Substitutions in a minibinder for a tRNA methyltransferase

The target is tRNA (guanine-N(7)-)-methyltransferase from Spirochaetaceae, possibly just one domain of it.

Target sequence: MTHIKSYVIRQARMSDSQRRHLEEHLHKYRLDYRPDDRSLGGILPSACPVVVEIGFGMGDATAELALADPETLFIGIEVHRPGIGKLVRAIEESDIHNIRIIQHDAVEVLRDMVPPDSLDGIHVFFPDPWQKKRHHKRRLLQAGFVHEAAARLKPGGYLYAVTDWEDYAEQILQVCSHEPLLENQADGFHPPLSWRPNTAFERKGLEKDHRIREVFFRKKRP

Starting minibinder: MSREEERREERLRRAKRIFERAQRVLEELKEKQEEDGEPDPGLEAFINEYSESVEKYKKEIEELER

This is the structural model for those sequences.
Amino acid sequence: MTHIKSYVIRQARMSDSQRRHLEEHLHKYRLDYRPDDRSLGGILPSACPVVVEIGFGMGDATAELALADPETLFIGIEVHRPGIGKLVRAIEESDIHNIRIIQHDAVEVLRDMVPPDSLDGIHVFFPDPWQKKRHHKRRLLQAGFVHEAAARLKPGGYLYAVTDWEDYAEQILQVCSHEPLLENQADGFHPPLSWRPNTAFERKGLEKDHRIREVFFRKKRP
Amino acid sequence: MSREEERREERLRRAKRIFERAQRVLEELKEKQEEDGEPDPGLEAFINEYSESVEKYKKEIEELER
């Protein structure tokens, strides 16, 4: 089934140094996209929590969380080469061992590679708001996607979404509230989580005059 | 006990917990590799990273216990 992309693929400029660094190191952290066999089930460990971050951008939150919680495996999904390059550099510079990267469309990754009931958490931080009403169909966090994401969570696993666009925040809350597999962990928006990547969120907040809204739902237990 | 000693003990407990978890993950990944009998680059990369994590935290534990 075709889906509308929630992002724009463009040729990003990287310096020669950035390109060489990425080419030299990415293979150590990359998981290849493999359709048609739920291939993460064959390689994901069960001995640690597994959290997926969708659209990690420049990787600041991913690196911060991985450093704070080395016992959790973080899998970042991103299509933007400069962002991937920055995250790989942070992994190398900070000697991080609990991050893997999938360079591919996140809708396709969750649909094709991730078994049901397998993830401990899913992070969606600052997804593109597609501000104009005619573009709202491009938003990632809509009913269909949220349902597919919830299916990939373990019972008790969580979906954690964060945005600084009030209109999109209200949509995310409503969509997640109507998802039968999920239960809100707050009355409406969630207060800041104690483990949130504060440095990354503060940096993002300084770019706008910032009301950051957090949404935190868990998959219901049978 | 001084505050410095308390911080050292907390760092030691944390390093041991991470080390033990990384060891369990590494053992599980090696079992998956043996089941397939064939190298998988993604699985090999996992094994390498967790082996490095085990070594990193083993050294940290040794330093903190010195």

All structures and binding effects described here are computed, and none has been measured.

The first variant changes E to Q at position 44, in the binder's second helix, where the glutamate makes no lasting contact with the target. The binder with this substitution is predicted to be a far weaker hit than the starting design, which remains the current lead. No reliable bound structure emerges. The contacts don't explain why removing this charge costs so much.

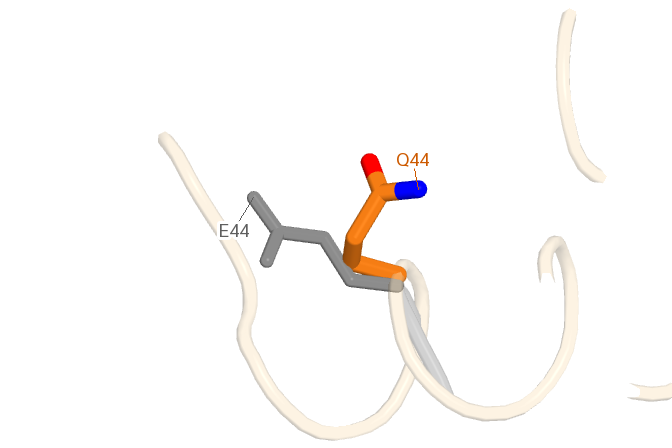
E to Q at position 44, overlaid on the lead's pose with no target residue close enough to draw; close-ups show old side chains in gray, new ones in orange and target residues in blue. Here and below, any dashes link polar atoms that lie close in one sampled model; a bond that most other predictions lack is treated as absent in the text.

Next come I to L at position 18, E to I at 28 and L to R at 29, all in the first helix. I18 rests against the target's P70 and E71, E28 touches its P45 and hydrogen-bonds to its S46 and A47, and L29 grazes its I43 and P45. Provided these substitutions are present, the binder's predicted hold loosens sharply, and its placement becomes uncertain. Isoleucine cannot make the glutamate's hydrogen bonds, and arginine brings charge to a nonpolar spot, so either could contribute.

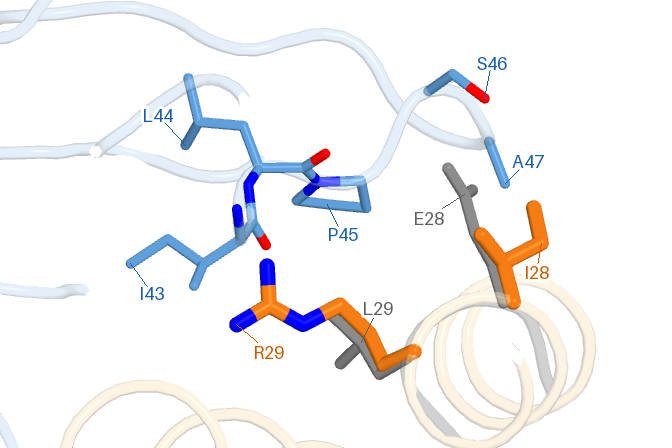
E to I at position 28 and L to R at 29, overlaid on the lead's pose by target residues I43 to A47.

L to I at position 43 alters a second-helix residue that only brushes the target's I43. This variant is thought to leave the binder less able to bind. The isoleucine makes similarly faint contact, with the target's G42 and I43. That explains little, though branching next to the backbone may suit the helix less well.

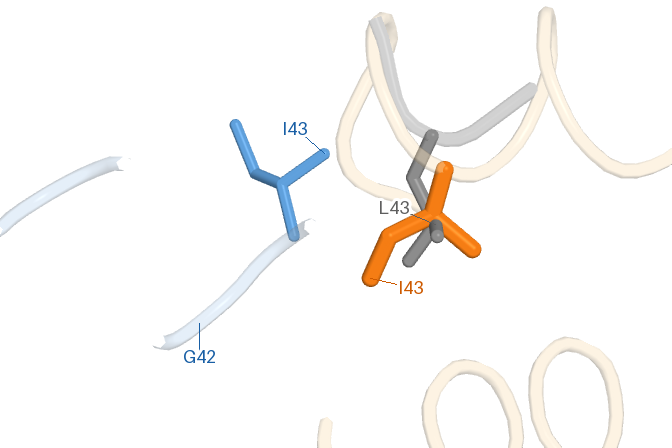
L to I at position 43, beside the target's G42 and I43.

Another variant combines F to W at position 46, E to Y at 52 and Y to I at 57. F46 nestles among the target's I43, L73 and R100, E52 lies against its H97, and Y57 skims its P70. Carrying these substitutions, the binder is expected to attach much less firmly, and it has no dependable pose. Tryptophan may be too large for the phenylalanine's space, but its effect cannot be separated from the others.

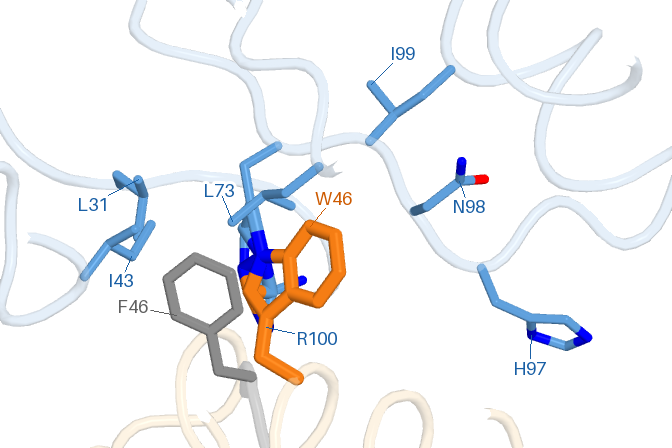
F to W at position 46, among target residues including L31, I43, L73 and R100.

K to I at position 32 comes with E to H at 49 and Y to L at 57. K32 leans on the target's G42 and I43, E49 touches its Y29 and hydrogen-bonds to its H97, and Y57 lightly meets its P70. This binder is a much weaker predicted hit than the current lead, with no clear placement. Disturbing both helices, including the bond to H97, may be more than the interface tolerates.

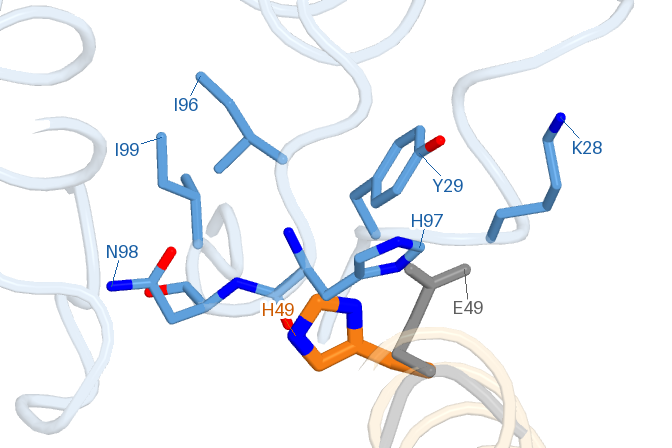
E to H at position 49, overlaid on the lead's pose near the target's K28, Y29 and H97.

The next substitutions are R to K at position 14, F to Y at 19 and K to M at 32. R14 hydrogen-bonds to the backbone of the target's A68 and touches its P70, F19 has no persistent contact, and K32 meets the target's G42 and I43. With these present, the modelled hold loosens greatly and no trustworthy complex forms. The changes look mild, but lysine lacks arginine's reach and methionine lacks lysine's charge, either of which might matter.

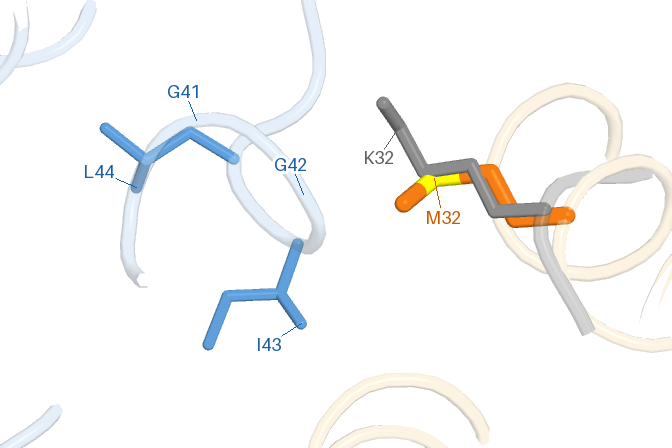
K to M at position 32, overlaid on the lead's pose by target residues G41 to L44.

R to E at position 14 is tried with E to D at 52 and K to L at 56. R14 sits by the target's A68 and P70, E52 by its H97, and K56 forms a salt bridge and a hydrogen bond with its D95. The variant is predicted to leave the binder far less able to bind, and its position is unresolved. Neither glutamate at 14 nor leucine at 56 can donate the original hydrogen bond, a plausible part of the cost.

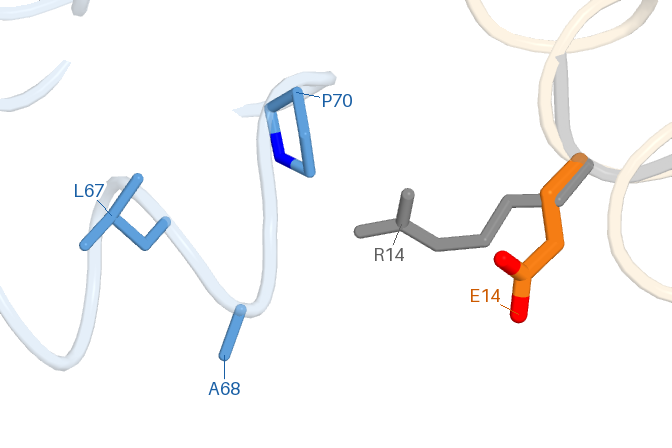
R to E at position 14, overlaid on the lead's pose near the target's L67, A68 and P70.

K to M at position 32 returns, now with A to S at 45 and E to A at 52. These residues lie against the target's G42 and I43, its K28, and its H97, respectively. Carrying this set, the binder should attach far less firmly, according to the prediction. No convincing pose appears. Alanine may be too short to reach H97, though the lost lysine is also a suspect.

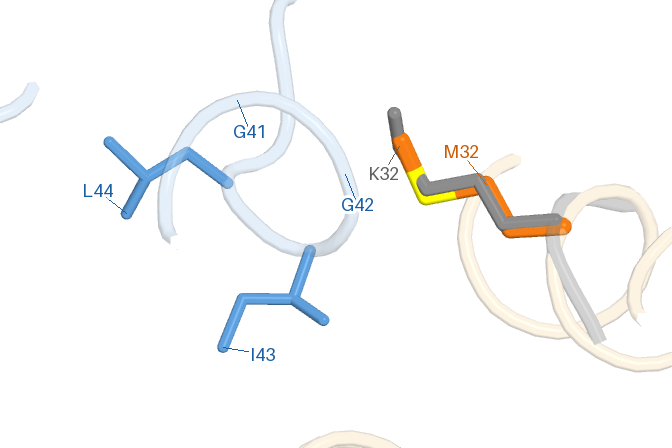
K to M at position 32, overlaid on the lead's pose beside the target's G41, G42, I43 and L44.

V to A at position 25 shortens a first-helix side chain that fits against the target's P45, A47 and C48. The resulting binder is computed to be a far weaker hit. Alanine reaches only P45. The binder's L29 and Y50 now settle against that proline too, and K32 trades contact with the target's I43 for a hydrogen bond to its G41 backbone. These gains apparently cannot replace the valine's nonpolar bulk against this loop.

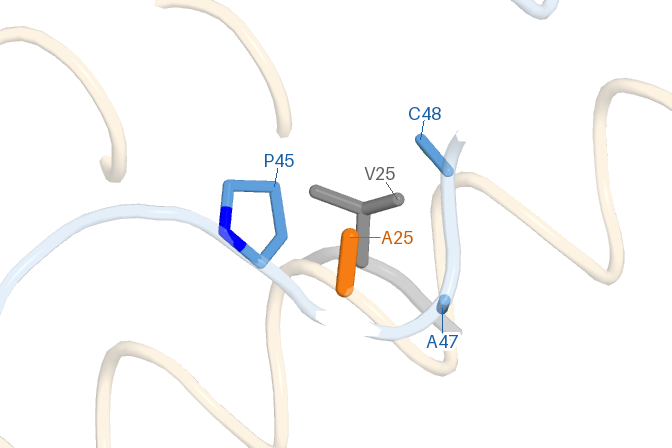
V to A at position 25, facing the target's P45, A47 and C48.

G to R at position 42 adds a side chain early in the second helix, where glycine hardly reaches the target's L31. Provided the arginine is present, the predicted hold tightens, and this variant becomes the current lead. R42 lies along the target's L31, R34 and I43 and hydrogen-bonds to its S39. Filling this space probably outweighs the drawbacks: R42 sits near the like-charged R34, the binder's D40 loses its salt bridge to that residue, and I18 leaves the target's E71.

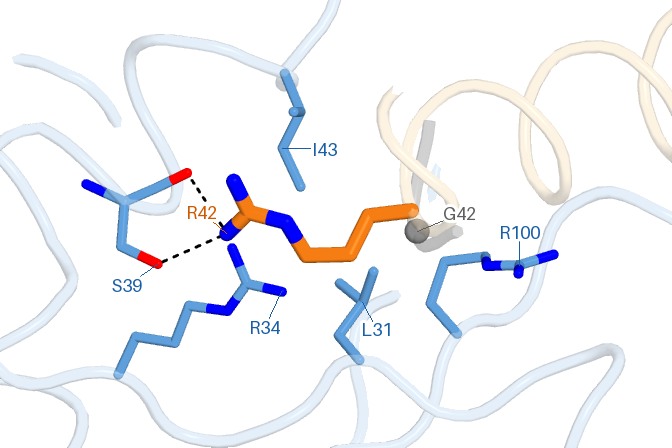
G to R at position 42, with the target's L31, R34, S39, I43 and R100.

On that background come I to A at position 18, L to F at 29 and R to D at 42. I18 touches the target's P70, L29 grazes its I43, and R42 makes the contacts just described. This variant is thought to leave the binder better able to bind, and it becomes the current lead.

A18 still meets P70, and F29 rests on the target's P45. D42 keeps contact with the target's L31 and I43 and forms a salt bridge with its R34, despite the nearby negative charge of its D32. The binder's D40 regains its bridge to R34, and K32 hydrogen-bonds to the target's G42 backbone, while K56 loses its bridge to D95 and R17 and L43 lose some packing. Complementing R34 is a likely benefit, but no single substitution can take the credit.

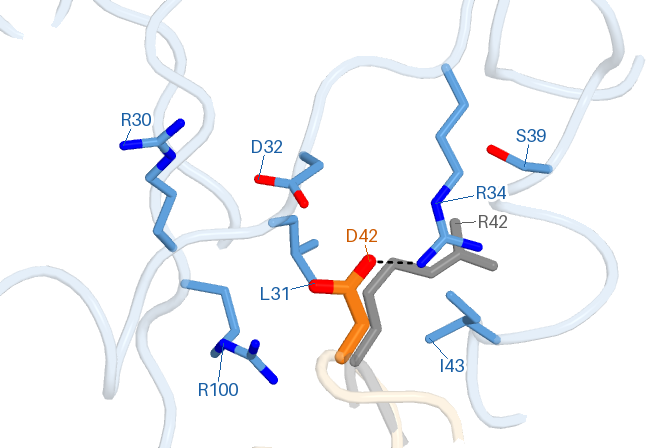
R to D at position 42, among target residues including L31, D32, R34 and I43.

The next variant has K to M at position 32, S to M at 53 and K to M at 56. The lysines hydrogen-bond to the backbone at the target's G42 and D95, and S53 touches its H97. Carrying these methionines, the binder is predicted to attach much less firmly, with no well-defined pose. Methionine cannot replace either lysine's bond, and it may crowd the serine's site.

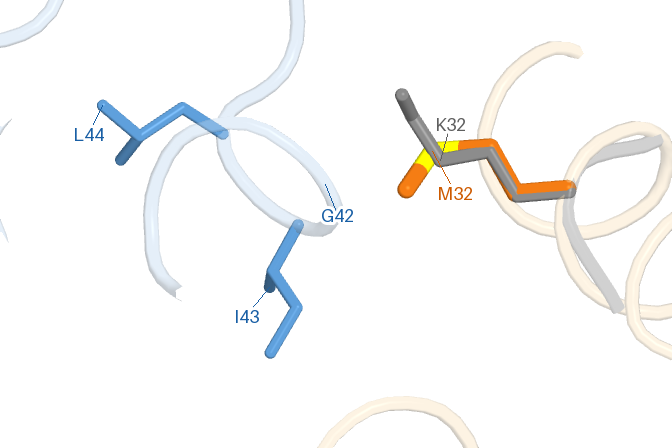
K to M at position 32, overlaid on the lead's pose near the target's G42, I43 and L44.

P to K at position 41 changes the start of the second helix, where proline has no regular target contact. The binder with this lysine is predicted to be a comparable hit to the current lead, which is kept. K41 also stays clear of the target, probably explaining the tolerance.

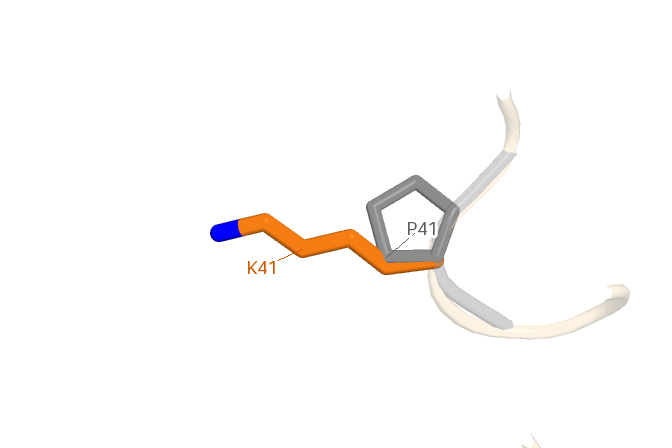
P to K at position 41, with no target residue near enough to show.

P to N at position 39 falls in the binder's connecting loop, also without sustained target contact. With asparagine present, the modelled hold stays about the same, and the substitution is not carried forward. N39 finds no partner, and renewed contact between the binder's L43 and the target's I43 seems to add little.

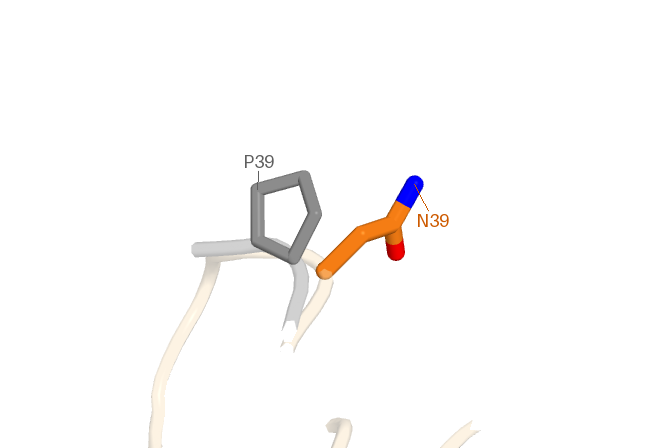
P to N at position 39, with no target residue within drawing distance.

K to M at position 32 now joins E to D at 49 and S to M at 53. K32 bonds to the target's G42, E49 engages its Y29 and H97, and S53 also meets H97. This variant is expected to leave the binder far less able to bind, and it cannot be placed reliably. Aspartate may fall short of H97 while methionine crowds it. Every variant replacing K32 has fared badly, though that change is never tested alone.

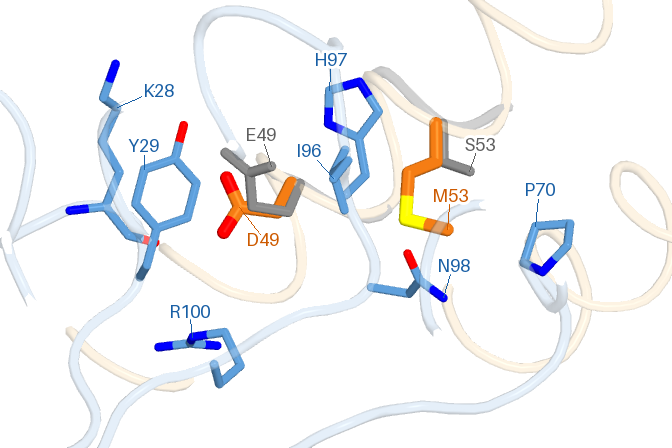
E to D at position 49 and S to M at 53, overlaid on the lead's pose near target residues including Y29, H97 and N98.

D to E at position 42 is combined with E to T at 49 and K to E at 56. D42 contacts the target's L31, I43 and R34, E49 its Y29 and H97, and K56 its D95 backbone. Carrying these, the binder is computed to attach far less firmly.

E42 keeps L31 and bonds to the backbone of the target's D32, still near that acid's charge, but loses I43 and the R34 bridge. T49 bonds to H97 and R100 but leaves Y29, and E56 puts negative charge beside D95. The binder's R17 and D40 also lose their salt bridges, and A18 leaves the target's P70. Poorer charge pairing probably contributes.

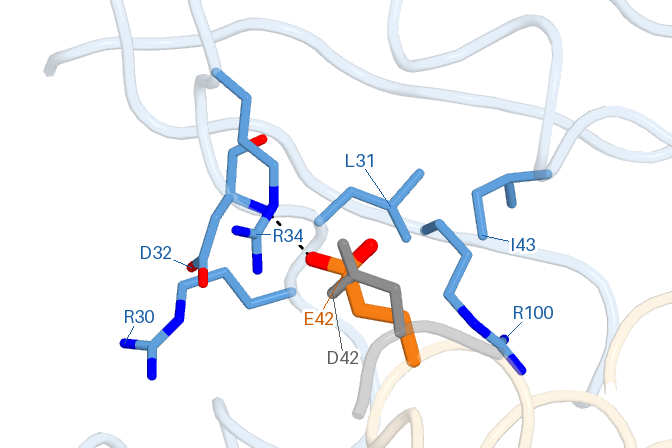
D to E at position 42, with target residues including L31, D32, R34 and I43.

Another variant makes E to V at position 28, Y to Q at 50 and S to L at 53. E28 bonds to the target's S46 and A47, Y50 brushes its L73, H97 and N98, and S53 touches H97. This binder is a far weaker predicted hit than the current lead and lacks a credible pose. As with isoleucine earlier, valine at 28 cannot keep those hydrogen bonds, though the other substitutions may share the cost.

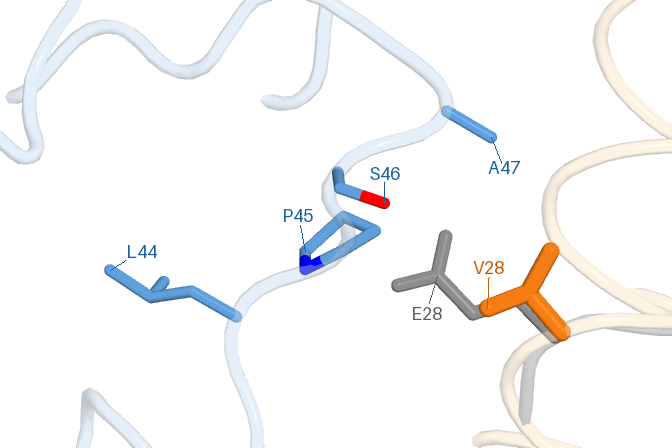
E to V at position 28, overlaid on the lead's pose by target residues L44 to A47.

The best design overall carries I to A at position 18, L to F at 29 and G to D at 42. It is predicted to bind far better than the start, with a confidently modelled interface.

Final sequence: MSREEERREERLRRAKRAFERAQRVLEEFKEKQEEDGEPDPDLEAFINEYSESVEKYKKEIEELER

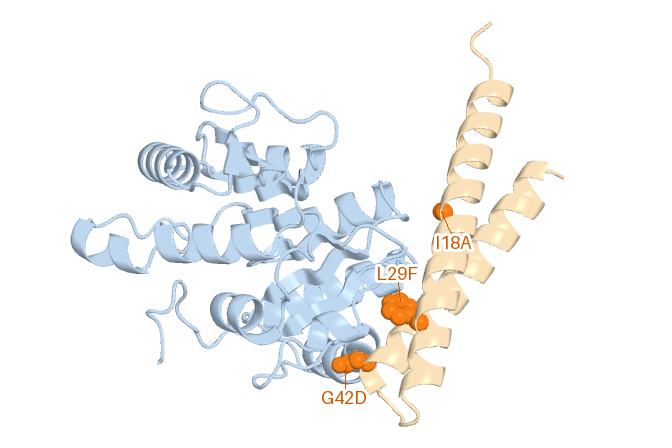
The final complex, with the target in pale blue, the binder in pale orange and side chains that differ from the start as orange spheres.

Along the binder's first helix, the predictions favor positive R17 and R21 facing the target's E71, and nonpolar cover for its P45 to C48 loop, with valine at 25 and phenylalanine at 29. Alanine suffices at 18. The favored designs keep E28 for hydrogen bonds to the target's S46 and A47, and K32 beside its G42.

Further along, they favor a side chain at 42 that reaches the target's L31 and I43, with aspartate joining the binder's D40 opposite the target's R34 in the best design. The binder's aromatic F46 fills the neighboring nonpolar patch, its E49, E52 and small S53 surround the target's H97, and its K56 bonds to the target's D95 backbone. Positions 39 and 41 tolerate the changes tried. The predictions argue against alanine at 25, isoleucine at 43 and glutamine at 44, and, less certainly because these come in combinations, against nonpolar replacements at 28, 32 or 56, bulk at 53 and an acid facing D95.